# Reading an antibody interface on a Trueperella OB-fold protein

An arginine on a strand of the target, an OB-fold nucleic acid binding domain-containing protein from Trueperella, meets two tyrosines of the starting antibody Fv. Nearby lie more arginines, some aspartates and a patch of nonpolar side chains. All structures and binding outcomes here come from computation, and none has been measured.

Target sequence: MTRRRELVGTVRSITYPGAGLVHRVLVRLDTDDGPLTLHFMSRTTLECVDIGTKIRVAGALTRHRGVPTMFNPSLEVTNDDD

Starting Fv: VH: QVQLQESGPGLVKPSETLSLTCTVSGGSIDLGLYYLGWIRQPPGKGLEWIGSIEYGGKPNYNPSLKSRVTISVDTSKNQFSLKMNSMTAADTAVYYCARLDIAFNELNEDVVGFFFAYWGQGTLVTVSS VL: QSALTQPPSVSGAPGQRVAISCTGSSANIGAGNLFHWYQQLPRTAPKLLIYGNDERASGVPDRFSGSQSGTSASLVITGLQPEDEADYFCQSYDSSLKQSVFGTGTKVTVL

A model of the two together, with the target as the first chain:
Amino acid sequence: MTRRRELVGTVRSITYPGAGLVHRVLVRLDTDDGPLTLHFMSRTTLECVDIGTKIRVAGALTRHRGVPTMFNPSLEVTNDDD
Amino acid sequence: QVQLQESGPGLVKPSETLSLTCTVSGGSIDLGLYYLGWIRQPPGKGLEWIGSIEYGGKPNYNPSLKSRVTISVDTSKNQFSLKMNSMTAADTAVYYCARLDIAFNELNEDVVGFFFAYWGQGTLVTVSS
Amino acid sequence: QSALTQPPSVSGAPGQRVAISCTGSSANIGAGNLFHWYQQLPRTAPKLLIYGNDERASGVPDRFSGSQSGTSASLVITGLQPEDEADYFCQSYDSSLKQSVFGTGTKVTVL
Repeated sequence: MTRRRELVGTVRSITYPGAGLVHRVLVRLDTDDGPLTLHFMSRTTLECVDIGTKIRVAGALTRHRGVPTMFNPSLEVTNDDD
Repeated sequence: QVQLQESGPGLVKPSETLSLTCTVSGGSIDLGLYYLGWIRQPPGKGLEWIGSIEYGGKPNYNPSLKSRVTISVDTSKNQFSLKMNSMTAADTAVYYCARLDIAFNELNEDVVGFFFAYWGQGTLVTVSS
Repeated sequence: QSALTQPPSVSGAPGQRVAISCTGSSANIGAGNLFHWYQQLPRTAPKLLIYGNDERASGVPDRFSGSQSGTSASLVITGLQPEDEADYFCQSYDSSLKQSVFGTGTKVTVL
């Protein structure tokens, strides 16, 4: 059963889609529970999120290509170290 | 933050079964995010990976030990365990539990690596009559 | 081979640079080109130093650095300090064989 989680982490990398490719922003997040990959589908940009930004994400935790992944999580920029 | 602590007997007789427990504190076990594993080190020697409990509770064992190793998790107690049958003097070692986290290759998403991010303090197990 | 090869020992004076090699083969490295490094101080558990070839763990000084080329990796300690005297192990995970493989270990001696 897919479980919903809320995690806080620091953005390690952001990959934007290339011209003519599927619209998806890929974010790799460093959390206290290890790395997490975020896929923001149907997006080409993320506002106010850069490498080093601390964010809180919430969504269904799954596994994609062997790594922990959330698809289209909710996202909030934070300065808290929760 | 996350802390791991081994517990179990320090002395095991030859041919008997070793049973160790690792208690995780500072957070709930979540095998959707990381794995949990066991490593051992004979005195004065190197490190040997024993096995891990992975996504969905699936075990993964060192092939040289697989026939006599069982690793399990009890999320209600926030613990995971190691059983190793048919112990011999060659199994005398310090036994560590650890959390395994994922590293990504930034240039090739298909390449992933697991590393031992947090270690318990270790417990010496001596196999002696 | 079930282990990554490291020199048994290296030494340097305080302030010097030492490098530790970690050499794999196609038999024990597979698709896992990511190397990780651990420091083990005397009578203590190993501690993560470097993961993903070159990422320092939290709290690790920047005088420790890692690199990788092919099936080999290197840990470099610059500005060597007396507290760096320890055993150092590399490790890699081969996802195709589903195996973690540790290096043979290197003792660093500070002269």

Numbering runs sequentially along each chain, without an antibody numbering scheme. Binder residues are marked VH or VL; all others belong to the target. Each candidate is built on and compared with the current lead, initially the starting Fv.

## Candidate 1

How does VH G32V/Y34N/Y35I/D101H, spanning CDR-H1 and CDR-H3, compare with the start?

Prediction: It ranks about level, and the starting Fv stays the lead. VH Val32 gains contact with Leu61 and Thr62, and VH His101 with Asp33 and Gly34. Removing the tyrosines, however, gives up packing against Asp33 and a hydrogen bond to Arg63. Gains and losses may cancel.

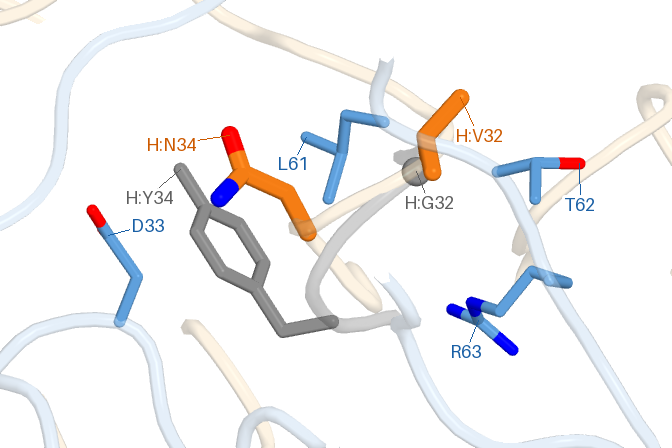
VH G32V/Y34N near Asp33, Leu61, Thr62 and Arg63, with old side chains gray, new ones orange and target residues blue. Throughout, dashed lines are the polar contacts of just the one model drawn; the text counts only contacts that most of the models share.

## Candidate 2

What does VH D101E do in CDR-H3?

Prediction: It scores far below the lead and is dropped. VH Asp101 only grazes Gly34 and Pro35, and the glutamate variant cannot be placed reliably. A longer acid might bring negative charge too close to Asp33.

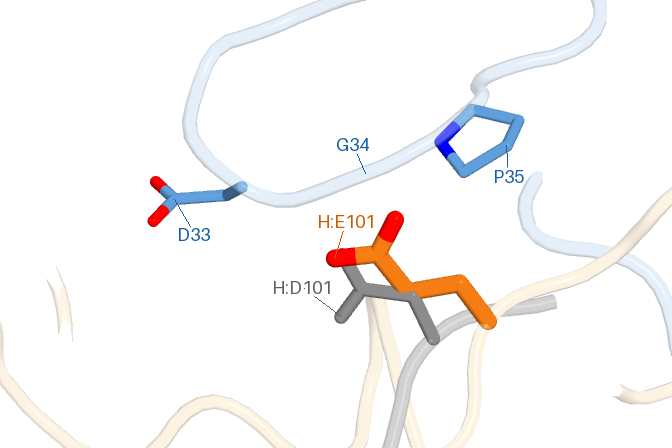
VH D101E beside Asp33, Gly34 and Pro35.

## Candidate 3

How does VH Y35D/D101H/I102V/V112T fare?

Prediction: It ranks higher and becomes the current lead. VH Asp35 turns a hydrogen bond to Arg63 into a salt bridge, while VH His101 rests against Asp33 and Gly34. VH Val102 keeps Pro68 but loses Val67, and VH position 112 gives up a faint touch on Val67. Better charge matching is a plausible cause, though no substitution can be credited alone.

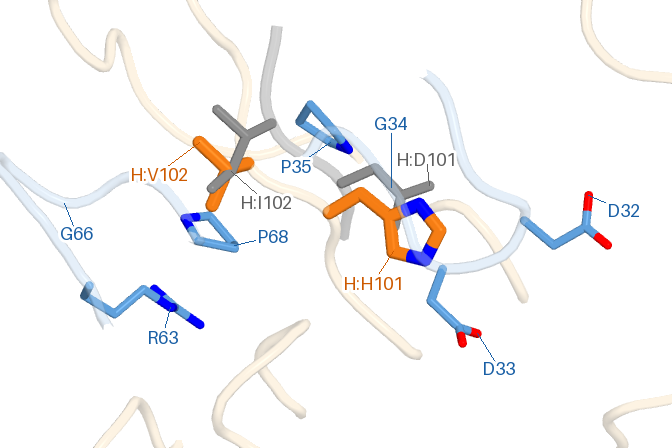
VH I102V/D101H near Asp33, Gly34, Pro35 and Pro68.

## Candidate 4

What follows from VH L33N in CDR-H1?

Prediction: The substitution is predicted to weaken binding and is not kept. VH Leu33 nestles against Leu7, Asp33 and Leu61; with asparagine, no dependable complex emerges. A polar amide probably makes a poor partner for the target's leucines.

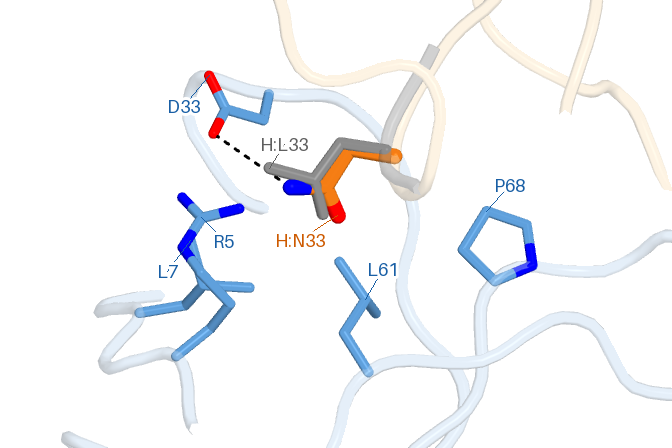
VH L33N among Leu7, Asp33 and Leu61.

## Candidate 5

Does VH Y55W in CDR-H2 change the ranking?

Prediction: The ranking hardly moves, and the lead stands. The larger ring extends the tyrosine's contact with Arg63 to Met1 and Thr62, and VH Glu109 picks up Arg24 and Leu26. These additions bring no evident advantage.

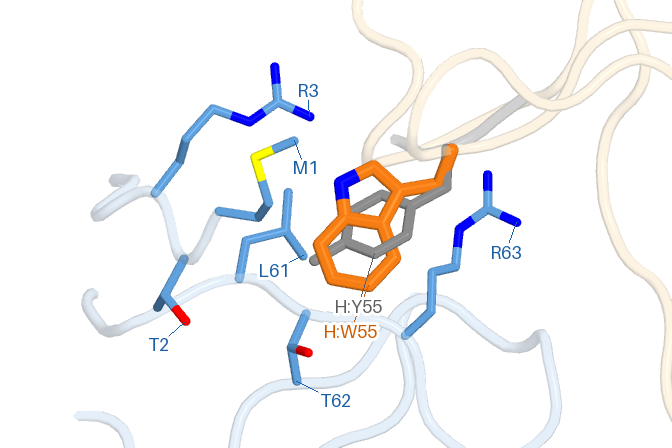
VH Y55W near Met1, Thr62 and Arg63.

## Candidate 6

What is the effect of VH Y118K at the end of CDR-H3?

Prediction: It scores on a par with the lead and is set aside. The tyrosine just brushes Asp32, and the lysine finds no lasting partner. An opposite charge nearby does not guarantee a salt bridge.

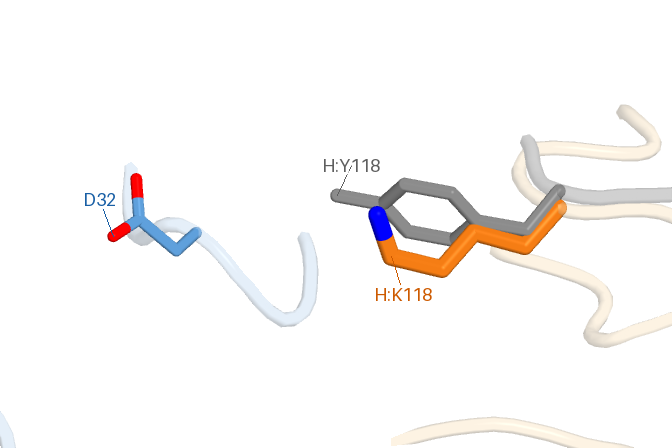
VH Y118K near Asp32.

## Candidate 7

Where does VH G32L in CDR-H1 rank?

Prediction: It ranks far higher and takes over as lead. Leucine preserves the glycine's backbone hydrogen bond to Arg63 and adds packing against Arg3 and Leu61, probably filling space that glycine leaves empty. Elsewhere, VH Tyr55 trades contact with Arg63 for a hydrogen bond to Arg3, VH Phe104 reaches Thr37, and VH Glu109 pairs with Arg24.

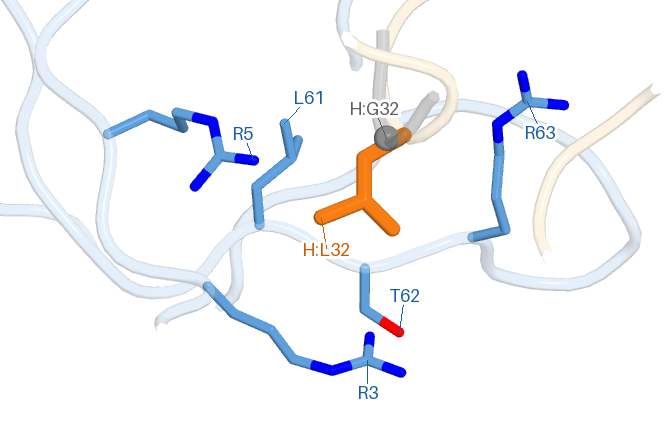
VH G32L near Arg3, Leu61 and Arg63.

## Candidate 8

How does VH L33R compare with the current lead?

Prediction: This candidate is predicted to bind far more weakly and is discarded. Its placement is too uncertain to read contacts from. Although Asp33 offers an opposite charge, a long, charged side chain probably fits badly between Leu7 and Leu61.

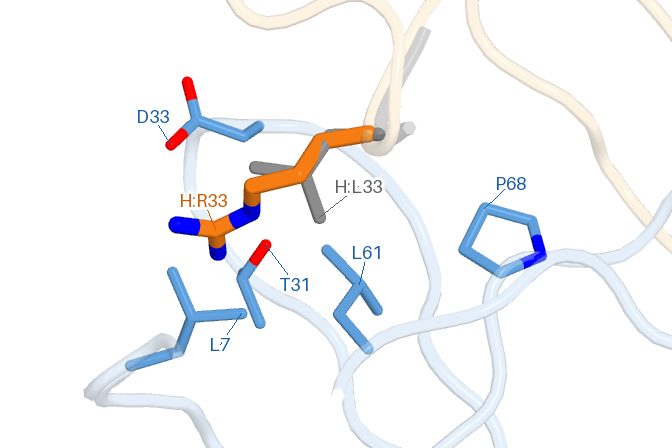
VH L33R laid onto the earlier design's pose, near Leu7, Asp33 and Leu61.

## Candidate 9

And what about VH L33F?

Prediction: It falls far below the lead, so leucine stays. Phenylalanine retains the leucine's partners and adds Leu36 and Pro68, but VH Tyr34 and VH His101 lose Asp33, and VH Tyr55 loses Arg3. The ring seems to displace its neighbors, suggesting that shape matters here as well as nonpolar character.

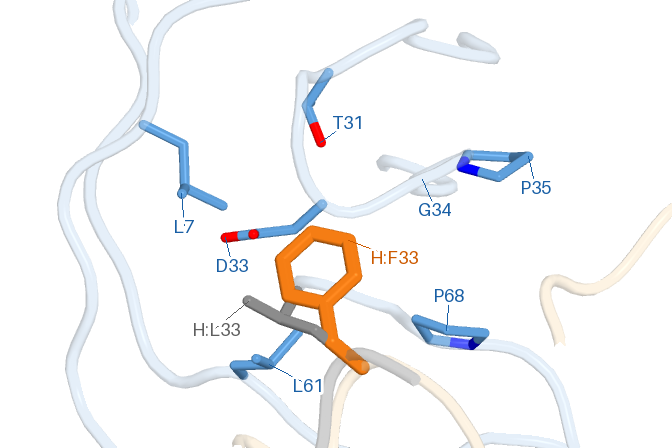
VH L33F among Leu7, Asp33, Leu61 and Pro68.

## Candidate 10

What happens one position earlier, with VH L32F?

Prediction: The candidate ranks lower and is not kept. Phenylalanine maintains the leucine's contacts and adds Thr62, while VH Tyr55 swaps its hydrogen bond to Arg3 for packing against Arg63. The rigid ring may fit less comfortably, but the contacts do not settle the cause.

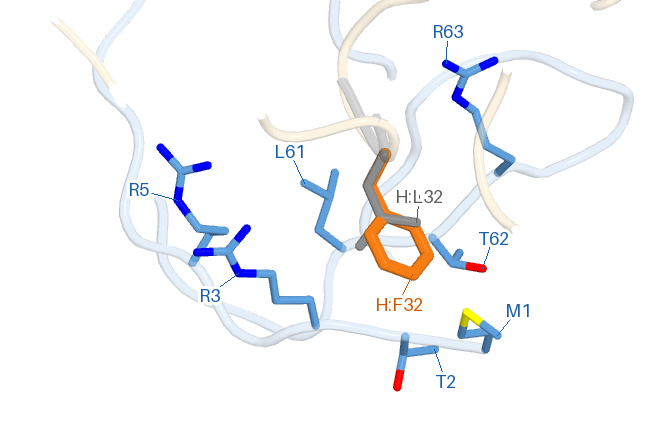
VH L32F near Arg3, Leu61, Thr62 and Arg63.

## Candidate 11

What does VH A103I do in CDR-H3?

Prediction: It is predicted to strengthen binding and becomes the current lead. Neither side chain holds a consistent contact with the target. Instead, VH Phe104 gains Leu36, VH Asn108 forms a backbone hydrogen bond with Arg65, and VL Glu55 switches its salt bridge from Arg12 to Arg28. The branched side chain may act indirectly by shaping the loop.

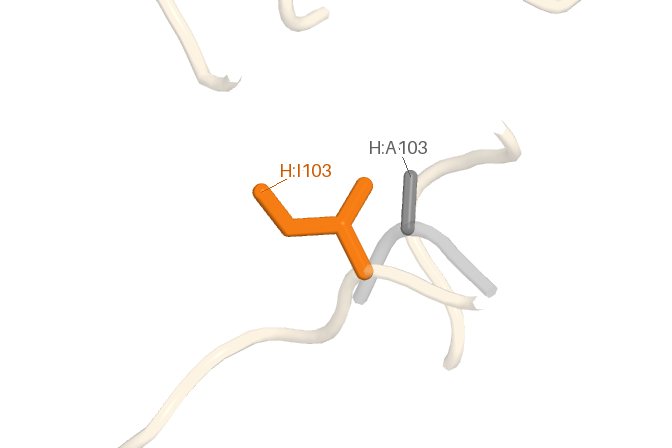
VH A103I, with no target residue close enough to be drawn.

## Candidate 12

How does VH V102I, which restores the starting residue, fare?

Prediction: It ranks about the same, and valine is retained. Both side chains lie against Pro68, so the extra carbon appears to matter little.

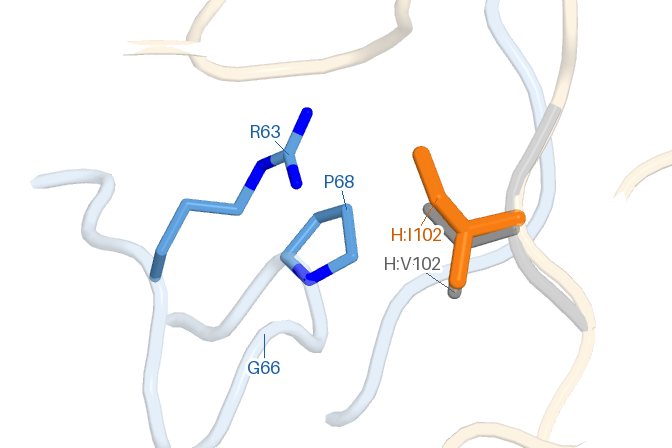
VH V102I near Arg63, Gly66 and Pro68.

## Candidate 13

What comes of VH L32G/L107Y/N108E/E109I?

Prediction: The combination is predicted to weaken binding greatly and is dropped. VH Gly32 keeps the backbone bond to Arg63 but sheds Arg3, Leu61 and Thr62. VH Tyr107, like the leucine before it, only skims the target, and VH Glu108 loses the bond to Arg65. VH Ile109 lies against Leu26, Thr37 and Val67 but forfeits the salt bridge to Arg24 and hydrogen bond to His39. Candidate 7 suggests that losing VH Leu32 contributes, though the blame cannot be apportioned.

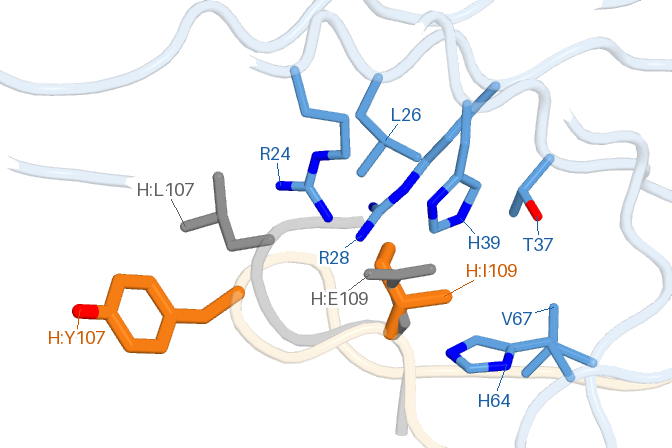
VH E109I/L107Y near Arg24, Leu26, Arg28, Thr37, His39 and Val67.

## Candidate 14

Where does VH L32W/Y55S/H101G/L107G rank?

Prediction: It ranks far lower, leaving the lead unchanged. No trustworthy binding arrangement is found. Tryptophan may crowd the space beside Arg3 and Leu61, and glycine cannot replace the packing of VH His101 against Asp33 and Gly34. VH Tyr55 and VH Leu107 have little contact to lose, though new glycines could loosen CDR-H3. None of these effects is isolated.

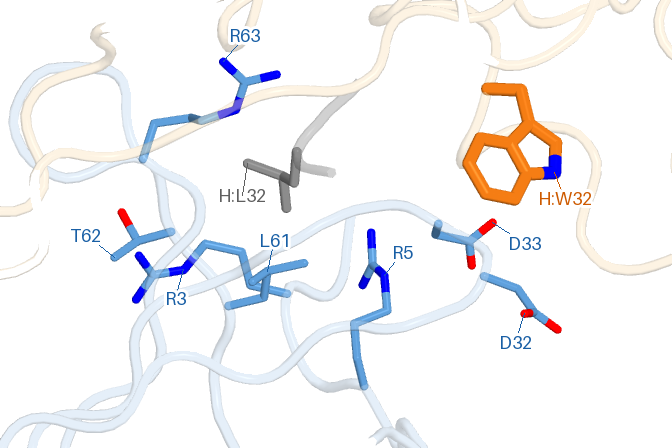
VH L32W laid onto the earlier design's pose, near Arg3, Leu61, Thr62 and Arg63.

## Candidate 15

What is the effect of VH N108Q in CDR-H3?

Prediction: It scores below the lead and is not kept. The backbone hydrogen bond to Arg65 disappears, and VH Phe104 loses Arg28, Pro35 and Leu36, while VH His101 gains Pro35 and VH Ile103 gains Arg28. The longer amide may shift the loop.

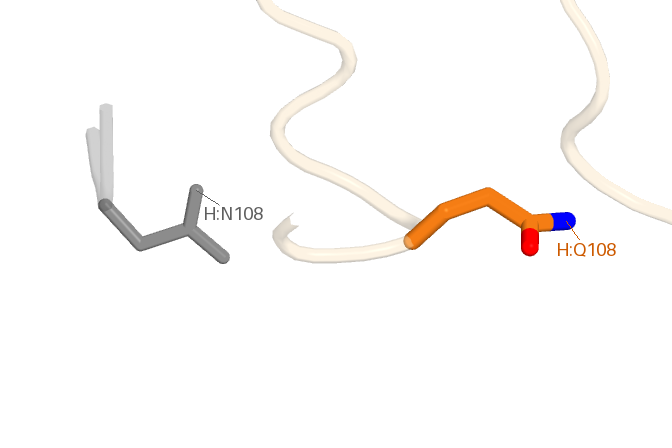
VH N108Q, with the old binder laid onto the new pose and no target residue close enough to be drawn.

## What this target wants from a binder

Candidate 11 is the best overall. It carries VH G32L/Y35D/D101H/I102V/A103I/V112T, ranks far above the start, and has a confidently predicted interface.

Final Fv: VH: QVQLQESGPGLVKPSETLSLTCTVSGGSIDLLLYDLGWIRQPPGKGLEWIGSIEYGGKPNYNPSLKSRVTISVDTSKNQFSLKMNSMTAADTAVYYCARLHVIFNELNEDVTGFFFAYWGQGTLVTVSS VL: QSALTQPPSVSGAPGQRVAISCTGSSANIGAGNLFHWYQQLPRTAPKLLIYGNDERASGVPDRFSGSQSGTSASLVITGLQPEDEADYFCQSYDSSLKQSVFGTGTKVTVL

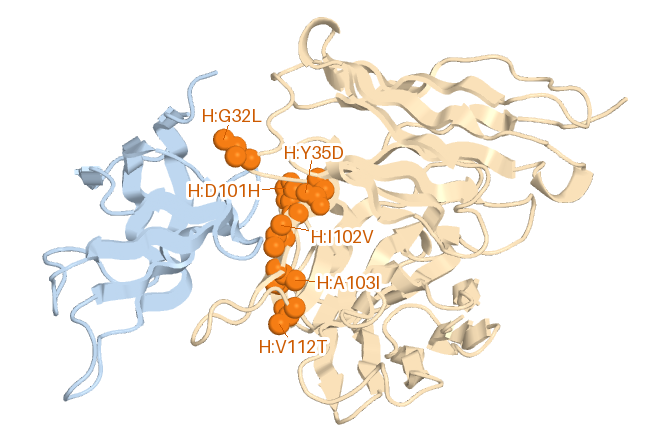
The final complex, with the target pale blue, the binder pale orange and side chains that differ from the start as orange spheres.

In CDR-H1, the predictions favor leucine at VH 32, against Arg3 and Leu61, and at VH 33, against Leu7 and Leu61. Backbone hydrogen bonds and VH Asp35 hold Arg63. In CDR-H3, the favored design lays VH Phe104 across Arg28, Pro35, Leu36, Thr37 and Val67, sets VH His101 beside Asp33, and covers Pro68 with valine at VH 102, where isoleucine serves equally. Isoleucine at VH 103 and asparagine at VH 108 appear to support the loop.

Complementary charges surround this packing, though most are not tested singly. VH Asp30 pairs with Arg5, VH Arg99 with Asp33, VH Glu106 and VL Glu55 with Arg28, VH Glu109 with Arg24, and VH Asp110 with Arg65.

The predictions disfavor asparagine, arginine or phenylalanine at VH 33, glycine or phenylalanine at VH 32, glutamate at VH 101 and glutamine at VH 108. Above all, they favor side chains that fit without disturbing their neighbors over those that simply touch more of the target.